Mutating a nanobody against a BrnT family toxin

The target is a BrnT family toxin from Aphanothecaceae: MQIGYDPQKNQKNIVERGLPFDNVIFLNWEQALIRIDDRKDYGEVRYNAFAIGEDGKAYSVTFTIRGDVVWIISFRRARDKERRLYEQRS

The starting nanobody, numbered sequentially along its chain, is: QVQLVESGGGLVQAGGSLRLSCAASGFTFSSLLVAWYRQAPGKEREWVAAIFGLIDETKYADSVKGRFTISRDNAKNTVYLQMNSLKPEDTAVYYCYVFGSGNYWGQGTQVTVSA

The two are predicted to dock like this:
Amino acid sequence: MQIGYDPQKNQKNIVERGLPFDNVIFLNWEQALIRIDDRKDYGEVRYNAFAIGEDGKAYSVTFTIRGDVVWIISFRRARDKERRLYEQRS
Amino acid sequence: QVQLVESGGGLVQAGGSLRLSCAASGFTFSSLLVAWYRQAPGKEREWVAAIFGLIDETKYADSVKGRFTISRDNAKNTVYLQMNSLKPEDTAVYYCYVFGSGNYWGQGTQVTVSA
């Protein structure tokens, strides 16, 4: 998986959340629940993924596809309501 | 191993229709993101439409909304792009894209819309 991102957003996310964007590669993408993020007209399609990390914790990733690159827009811990929705999907 | 094969491209007059197919082989979880992108000569590849595996939610680029329909046949492991009311501006190589356990692109199929 080739990823890209805005370095200033990545640095902010490290400082504020302790989550380098590079760490998205360790998420369980095979079991991820992915939806289109249509909350705004962003001028590009954006996707939201809910995925479990290697630590067993749930994460939320917003990304877009730019050529062969998965462009990371945000990366955070999932909220409790998001986790409950994921668990009910089966 | 996911392998993607597009088909259904060709030459069509403006106002006509084509149906593109993207057949996947190699089993993965059905929640895969499947999308169509297109690239005209000298331009960047642009997103056209997407479908999600679990609930088949769909989204379209504004330029194709109302004319194109993405759909999925899980029994055939195939995603379709029905293209109606085609315009010369739709001329491009159309690529199937799958996101899941990796990033997978098809080889593309040419669509040419003549005036």

All structures and binding changes here are computational predictions, not observations.

What does L33N+F52I do to the starting nanobody? Prediction: the pair diminishes binding. Binder Leu33 in CDR1 becomes polar and Phe52 in CDR2 loses its ring. Neither version can be placed reliably on the target, so contacts offer no explanation. The starting sequence remains the current lead.

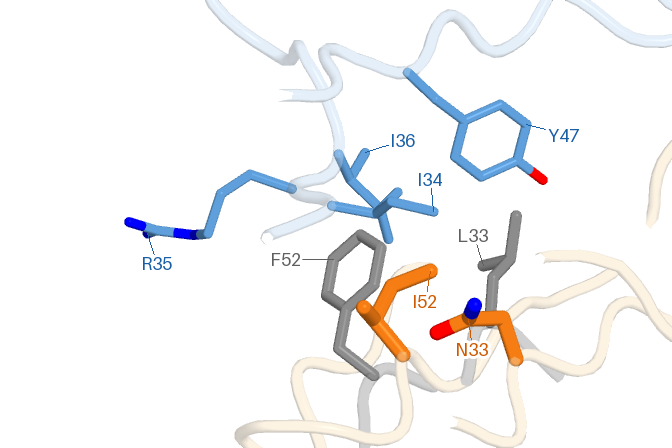
L33N+F52I near target Ile34, Arg35, Ile36 and Tyr47, with old side chains gray, new ones orange and target residues blue. Only one of the repeated predictions is pictured each time, with dashes for its possible hydrogen bonds; the text counts only contacts that most of the models share.

How does I55V+G100R compare with the current lead? Prediction: the effect is positive, and both mutations are kept. The complex now has a credible arrangement, in which binder Arg100 in CDR3 forms a salt bridge with target Glu30. Binder Val55 in CDR2 makes no lasting contact. The charge pair is the likelier cause, though neither mutation is tested alone.

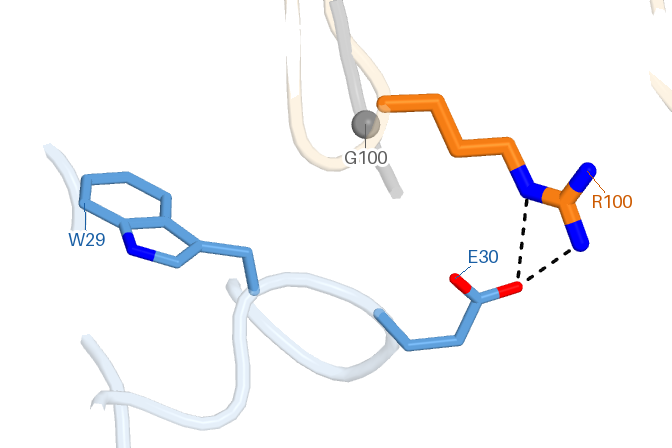
G100R beside target Trp29 and Glu30.

What follows from L33A+F99R? Prediction: binding is greatly diminished, and the mutant is dropped. In the current lead, binder Leu33 rests against target Ile34, Arg35, Ile36 and Tyr47, while binder Phe99 in CDR3 meets target Met1, Trp29, Ile34, Phe63 and Val70. The mutant has no dependable placement. Shrinking one hydrophobic side chain and charging the other probably undermines this largely nonpolar interface.

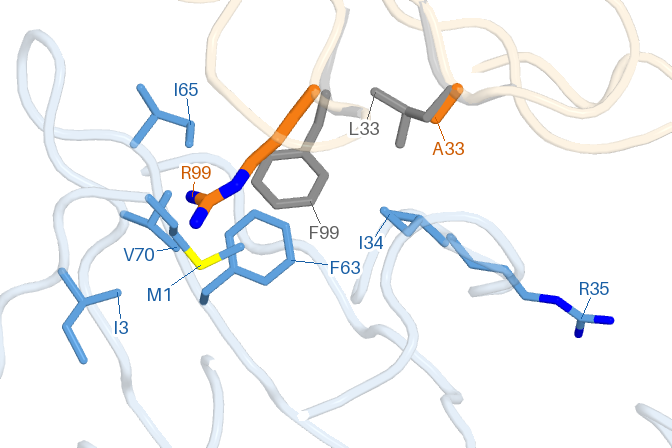
L33A+F99R overlaid on the earlier design's pose, near target Ile34, Arg35, Phe63 and Val70.

What about F99L alone? Prediction: it boosts binding and joins the current lead. Binder Leu99 keeps the contacts with target Trp29, Ile34 and Phe63 but gives up those with target Met1 and Val70. The contacts alone do not explain the gain; perhaps a smaller, still hydrophobic side chain sits more comfortably here.

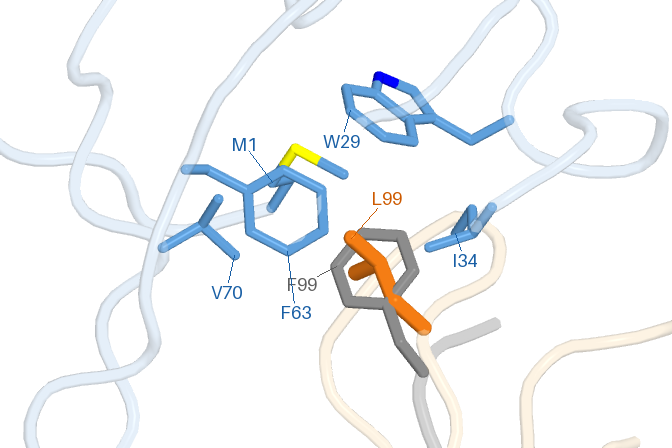
F99L among target Met1, Trp29, Ile34, Phe63 and Val70.

How does S30N+L54Y+R100G fare? Prediction: the combination is harmful and is set aside. Binder position 30 in CDR1 has no stable contact either way, and Tyr54 in CDR2 lies against target Arg89 as leucine did. Binder Gly100 loses arginine's salt bridge and backbone hydrogen bond to target Glu30, a plausible cost. Nearby packing shifts too: binder Leu32 and Phe52 gain target Glu30 and Ile34 respectively, while binder Leu33 and Ala50 lose target Ile36.

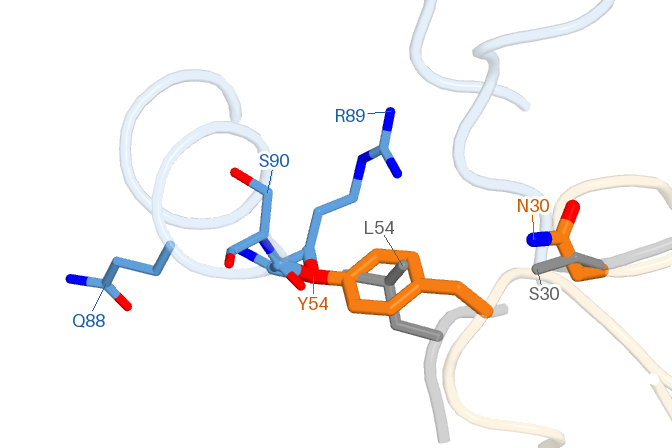
S30N+L54Y near target Gln88, Arg89 and Ser90, with the earlier binder overlaid on the mutant's pose.

What is the effect of K59R+N103S? Prediction: it is helpful, and both mutations carry forward. Binder Arg59 in CDR2 retains lysine's contact with target Ile36 and salt bridge to target Asp38, although it approaches the like-charged target Arg35. In CDR3, binder Ser103 gives up asparagine's hydrogen bond to the backbone of target Asp68, and binder Ser101 loses one to target Glu30. These contacts do not account for the improvement.

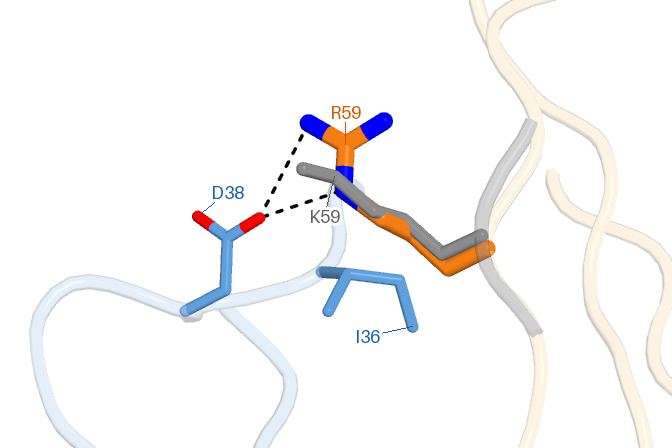
K59R beside target Ile36 and Asp38.

What happens with F52A+L54V? Prediction: binding is diminished, so the current lead stands. Binder Phe52 lies against target Arg35 and Ile36, whereas Ala52 meets target Ile34 and Ile36. Binder Val54 still reaches target Arg89. Binder Leu33 trades target Arg35 and Ile36 for Phe63, and binder Tyr37 loses its hydrogen bond to target Tyr47. Shrinking both CDR2 side chains may loosen the fit, but their shares cannot be separated.

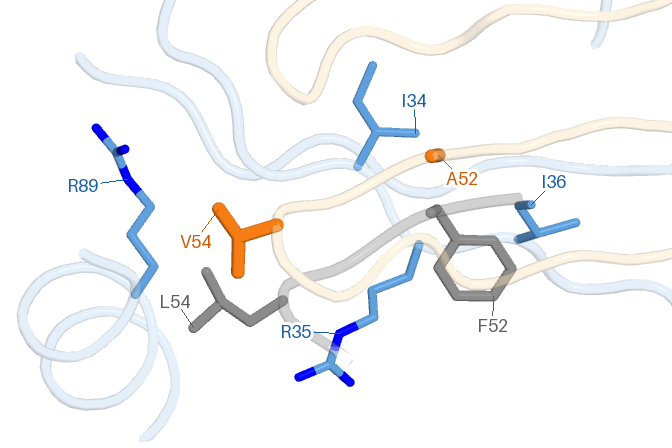
F52A+L54V near target Ile34, Arg35, Ile36 and Arg89.

How do the charge-preserving mutations E57D+R59K perform? Prediction: their effect is negative, and neither is kept. Binder Glu57 in CDR2 forms a salt bridge with target Arg35, while the shorter Asp57 finds no stable partner in this mutant. Binder Lys59 maintains the contacts with target Ile36 and Asp38. The missing bridge may matter, but so may the change at 59.

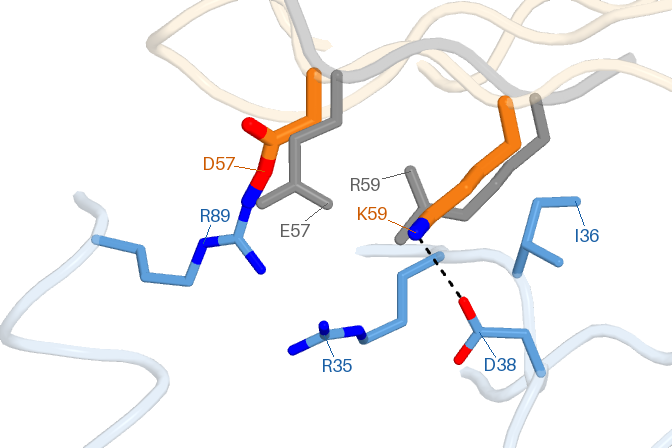
E57D+R59K near target Arg35, Ile36, Asp38 and Arg89.

What does L54Y do by itself? Prediction: it sharply diminishes binding and is rejected. Binder Tyr54 preserves leucine's contact with target Arg89 and even adds a hydrogen bond to it, so the contacts do not explain the loss. The ring may suit this spot poorly, although the earlier triple mutant containing it suffers less. An added hydrogen bond is no guarantee of a better design.

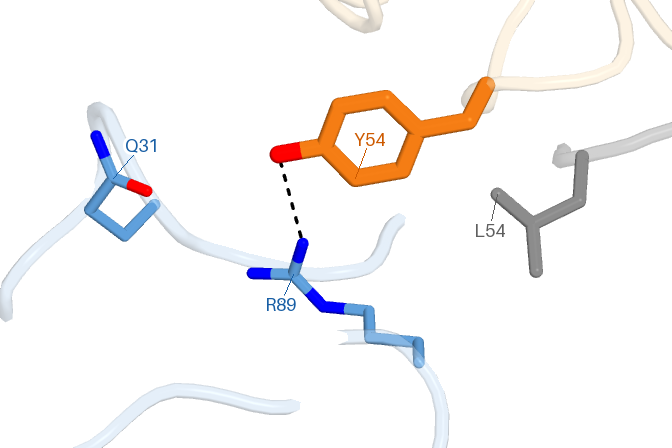
L54Y near target Gln31 and Arg89.

And R59K by itself? Prediction: it is harmful, so arginine stays. Both binder side chains touch target Ile36 and pair with target Asp38, and lysine avoids the close approach to target Arg35. Elsewhere, binder Ser101 gains a backbone hydrogen bond with target Met1, while binder Leu33 loses target Ile36. Arginine's advantage in this setting may therefore be indirect.

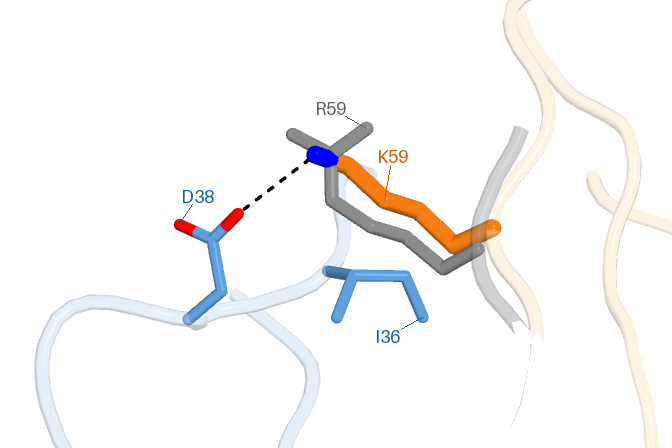
R59K beside target Ile36 and Asp38.

What comes of R59M+R100F? Prediction: the effect is strongly negative, and the current lead is unchanged. Binder Arg59 and Arg100 form salt bridges with target Asp38 and Glu30 respectively, which methionine and phenylalanine cannot do. The mutant cannot be positioned with confidence, suggesting that at least one of these charge pairs helps anchor the nanobody.

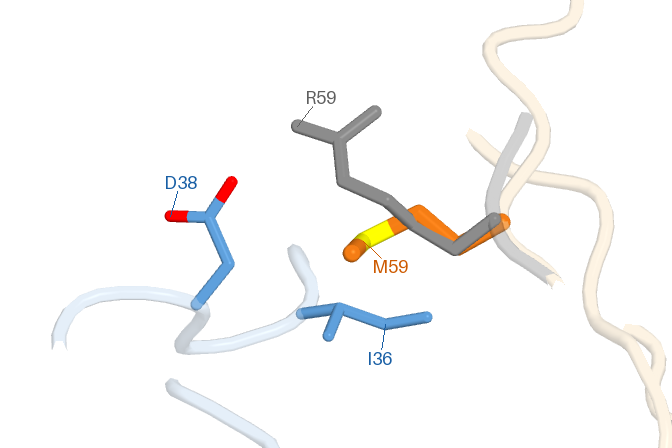
R59M near target Ile36 and Asp38.

Where does L33F+R59K+Y97F leave the design? Prediction: binding is diminished, and the mutant is discarded. Binder Phe33 keeps leucine's contacts with target Ile34 and Tyr47 but loses target Arg35 and Ile36. Binder Phe97 in CDR3 meets target Ile65 just as tyrosine does, and Lys59 still pairs with target Asp38. Since R59K alone is predicted to be harmful, the aromatic substitutions cannot be blamed with certainty.

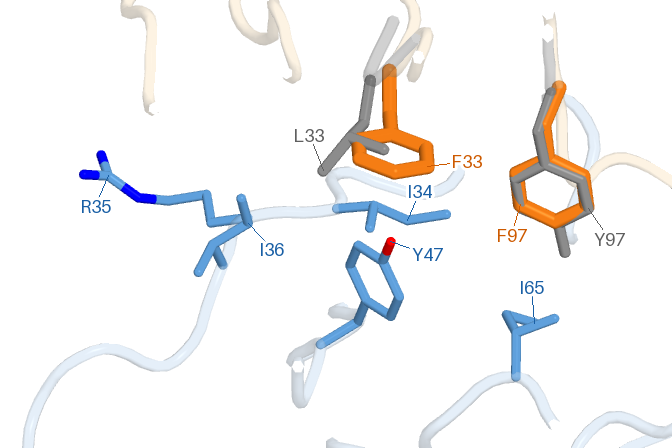
L33F+Y97F near target Ile34, Arg35, Ile36, Tyr47 and Ile65.

What does L54K+S103R bring? Prediction: it is very harmful and goes no further. In the current lead, binder Leu54 rests against target Arg89, and binder Ser103 only grazes target Ile65, Asp68 and Val70. The mutant has no reliable binding arrangement. Lysine may be repelled by target Arg89, and arginine may crowd the surface near 103; either could contribute.

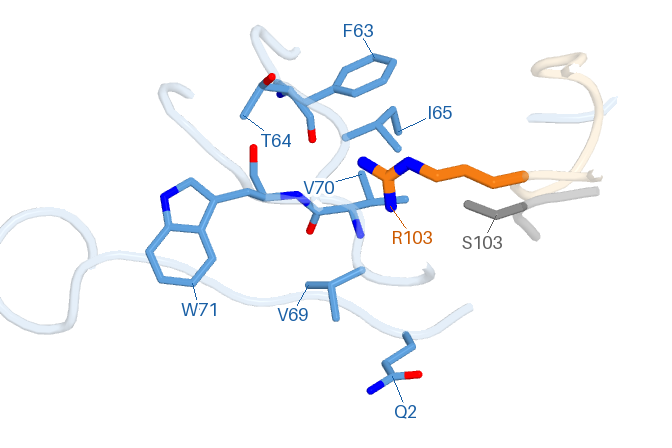
S103R overlaid on the earlier design's pose, near target Phe63, Ile65, Val70 and Trp71.

How does L32E+F52A+R59K compare? Prediction: it boosts binding and becomes the current lead. In CDR1, binder Leu32 only brushes target Ala32, and Glu32 has no lasting contact. Binder Ala52 meets target Ile34 in place of Arg35 and Ile36, while Lys59 retains target Ile36 and Asp38. Binder Gly53 gains a backbone-to-backbone hydrogen bond with target Ile34, and binder Ala50 reaches target Tyr47. The shift of binder Leu33 and the lost Tyr37 hydrogen bond seen with F52A+L54V recur. Closer backbone pairing may outweigh these losses, but no single mutation earns the credit: two of them also appear in less successful mutants.

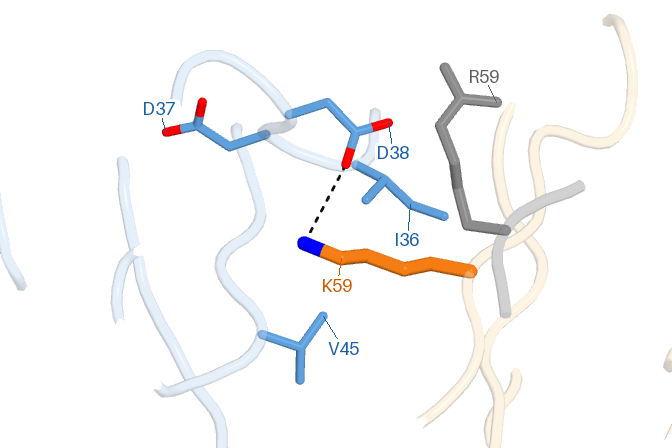
R59K near target Ile36, Asp37, Asp38 and Val45.

What does E57D+G102R do from here? Prediction: the effect is positive, and both are adopted. Binder Asp57 loses glutamate's salt bridge to target Arg35, but keeps a hydrogen bond to the backbone of target Ile36 and now nestles against that residue. Binder Arg102 in CDR3, like glycine, scarcely reaches target Met1. Meanwhile, binder Ser31 in CDR1 gains hydrogen bonds to the backbones of target Ala32 and Ile34 and contacts target Leu33. A closer fit along this stretch could explain the gain, whichever mutation causes it.

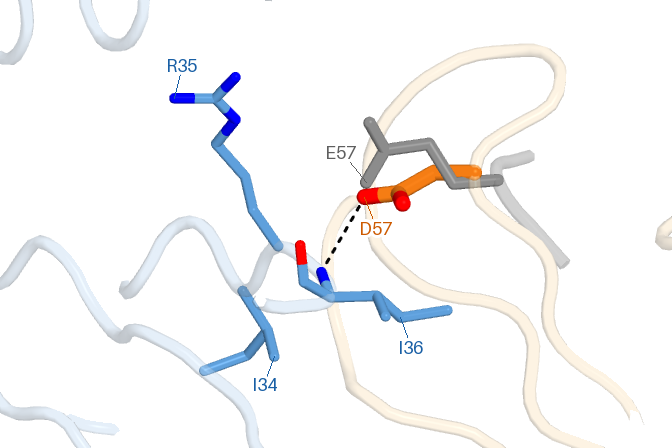
E57D beside target Ile34, Arg35 and Ile36.

What is the result of S31G+L54Y+D57E? Prediction: binding is greatly diminished, and the current lead is retained. Binder Gly31 loses serine's hydrogen bonds to target Ala32, Ile34 and Arg89 and its contact with target Leu33. Binder Leu54 now lies against target Leu33 and Arg35, whereas Tyr54 meets target Leu33 and Arg89. Binder Glu57 restores the bridge to target Arg35, evidently without compensating. The lost serine bonds and the tyrosine, already unfavorable alone, are both suspects.

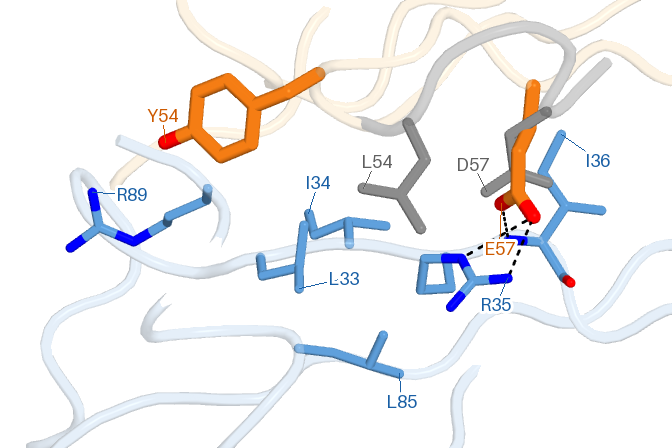
L54Y+D57E near target Leu33, Arg35, Ile36 and Arg89.

How does L33Y+A52N+D57Y turn out? Prediction: it is strongly harmful and is not kept. Binder Tyr33 retains target Ile34 and Tyr47 and adds a hydrogen bond to the latter. Binder Asn52 makes only glancing contact where alanine fits against target Ile34 and Arg35. Binder Tyr57 leans on target Arg35 and keeps the bond to the Ile36 backbone. The binder's framework gains contacts, but its Ser31 loses target Ala32, Leu33 and Ile34, suggesting that the larger side chains pry this region apart.

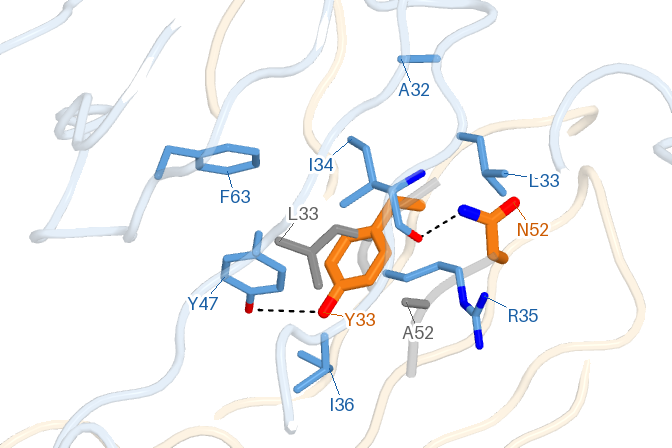
L33Y+A52N near target Leu33, Ile34, Arg35, Tyr47 and Phe63.

What happens with S31N+L99G? Prediction: the effect is heavily negative, and neither mutation is taken up. Asparagine may be too large for the hydrogen-bonded position of binder Ser31, while glycine removes the side chain with which binder Leu99 meets target Trp29, Phe63 and Val70. No trustworthy placement emerges, and either change could be responsible.

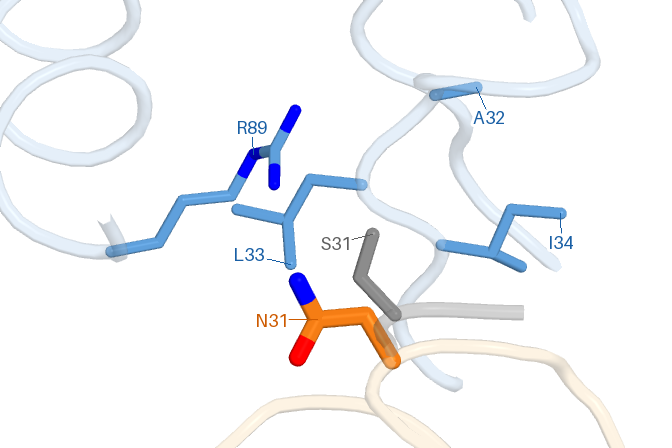
S31N near target Ala32, Leu33, Ile34 and Arg89.

The best design overall carries L32E+F52A+I55V+E57D+F99L+G100R+G102R+N103S, with position 59 back at lysine. It has a confidently modelled interface and is predicted to bind far better than the start: QVQLVESGGGLVQAGGSLRLSCAASGFTFSSELVAWYRQAPGKEREWVAAIAGLVDDTKYADSVKGRFTISRDNAKNTVYLQMNSLKPEDTAVYYCYVLRSRSYWGQGTQVTVSA

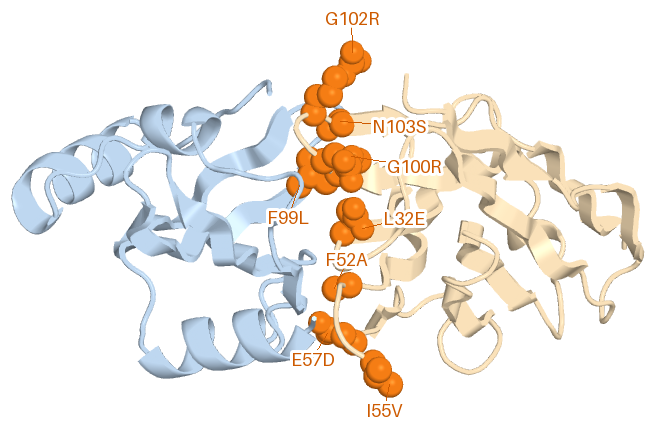
The final complex, with the target pale blue, the binder pale orange and side chains that differ from the start shown as orange spheres.

What does this target want from a binder? The predictions favor a close fit along the target stretch from Ala32 to Ile36. Binder Ser31, Gly53 and Asp57 hydrogen-bond to its backbone, and Ala52 lies against it. These small residues suit the final arrangement, although Ala52 and Asp57 are favored only in certain combinations.

They also favor medium-sized hydrophobic side chains: binder Leu33 against target Ile34 and Tyr47, Leu54 against target Leu33 and Arg35, and Leu99 against target Trp29, Phe63 and Val70. Leucine's advantage is shown in isolation only over phenylalanine at 99 and tyrosine at 54. Positive charges belong at binder position 100, facing target Glu30, and at 59, facing target Asp38, where the choice of lysine or arginine may depend on the other mutations. Binder Trp47, Ala50, Tyr97, Ser101 and Trp105 complete the interface at target Val45, Tyr47, Ile65, Glu30 and Asp68 respectively.

The predictions argue against tyrosine at binder position 54. Less certainly, because the mutations come in groups, they discourage replacing Ser31 or Leu33, putting lysine at 54, putting arginine or glycine at 99, and removing the positive charges at 59 and 100.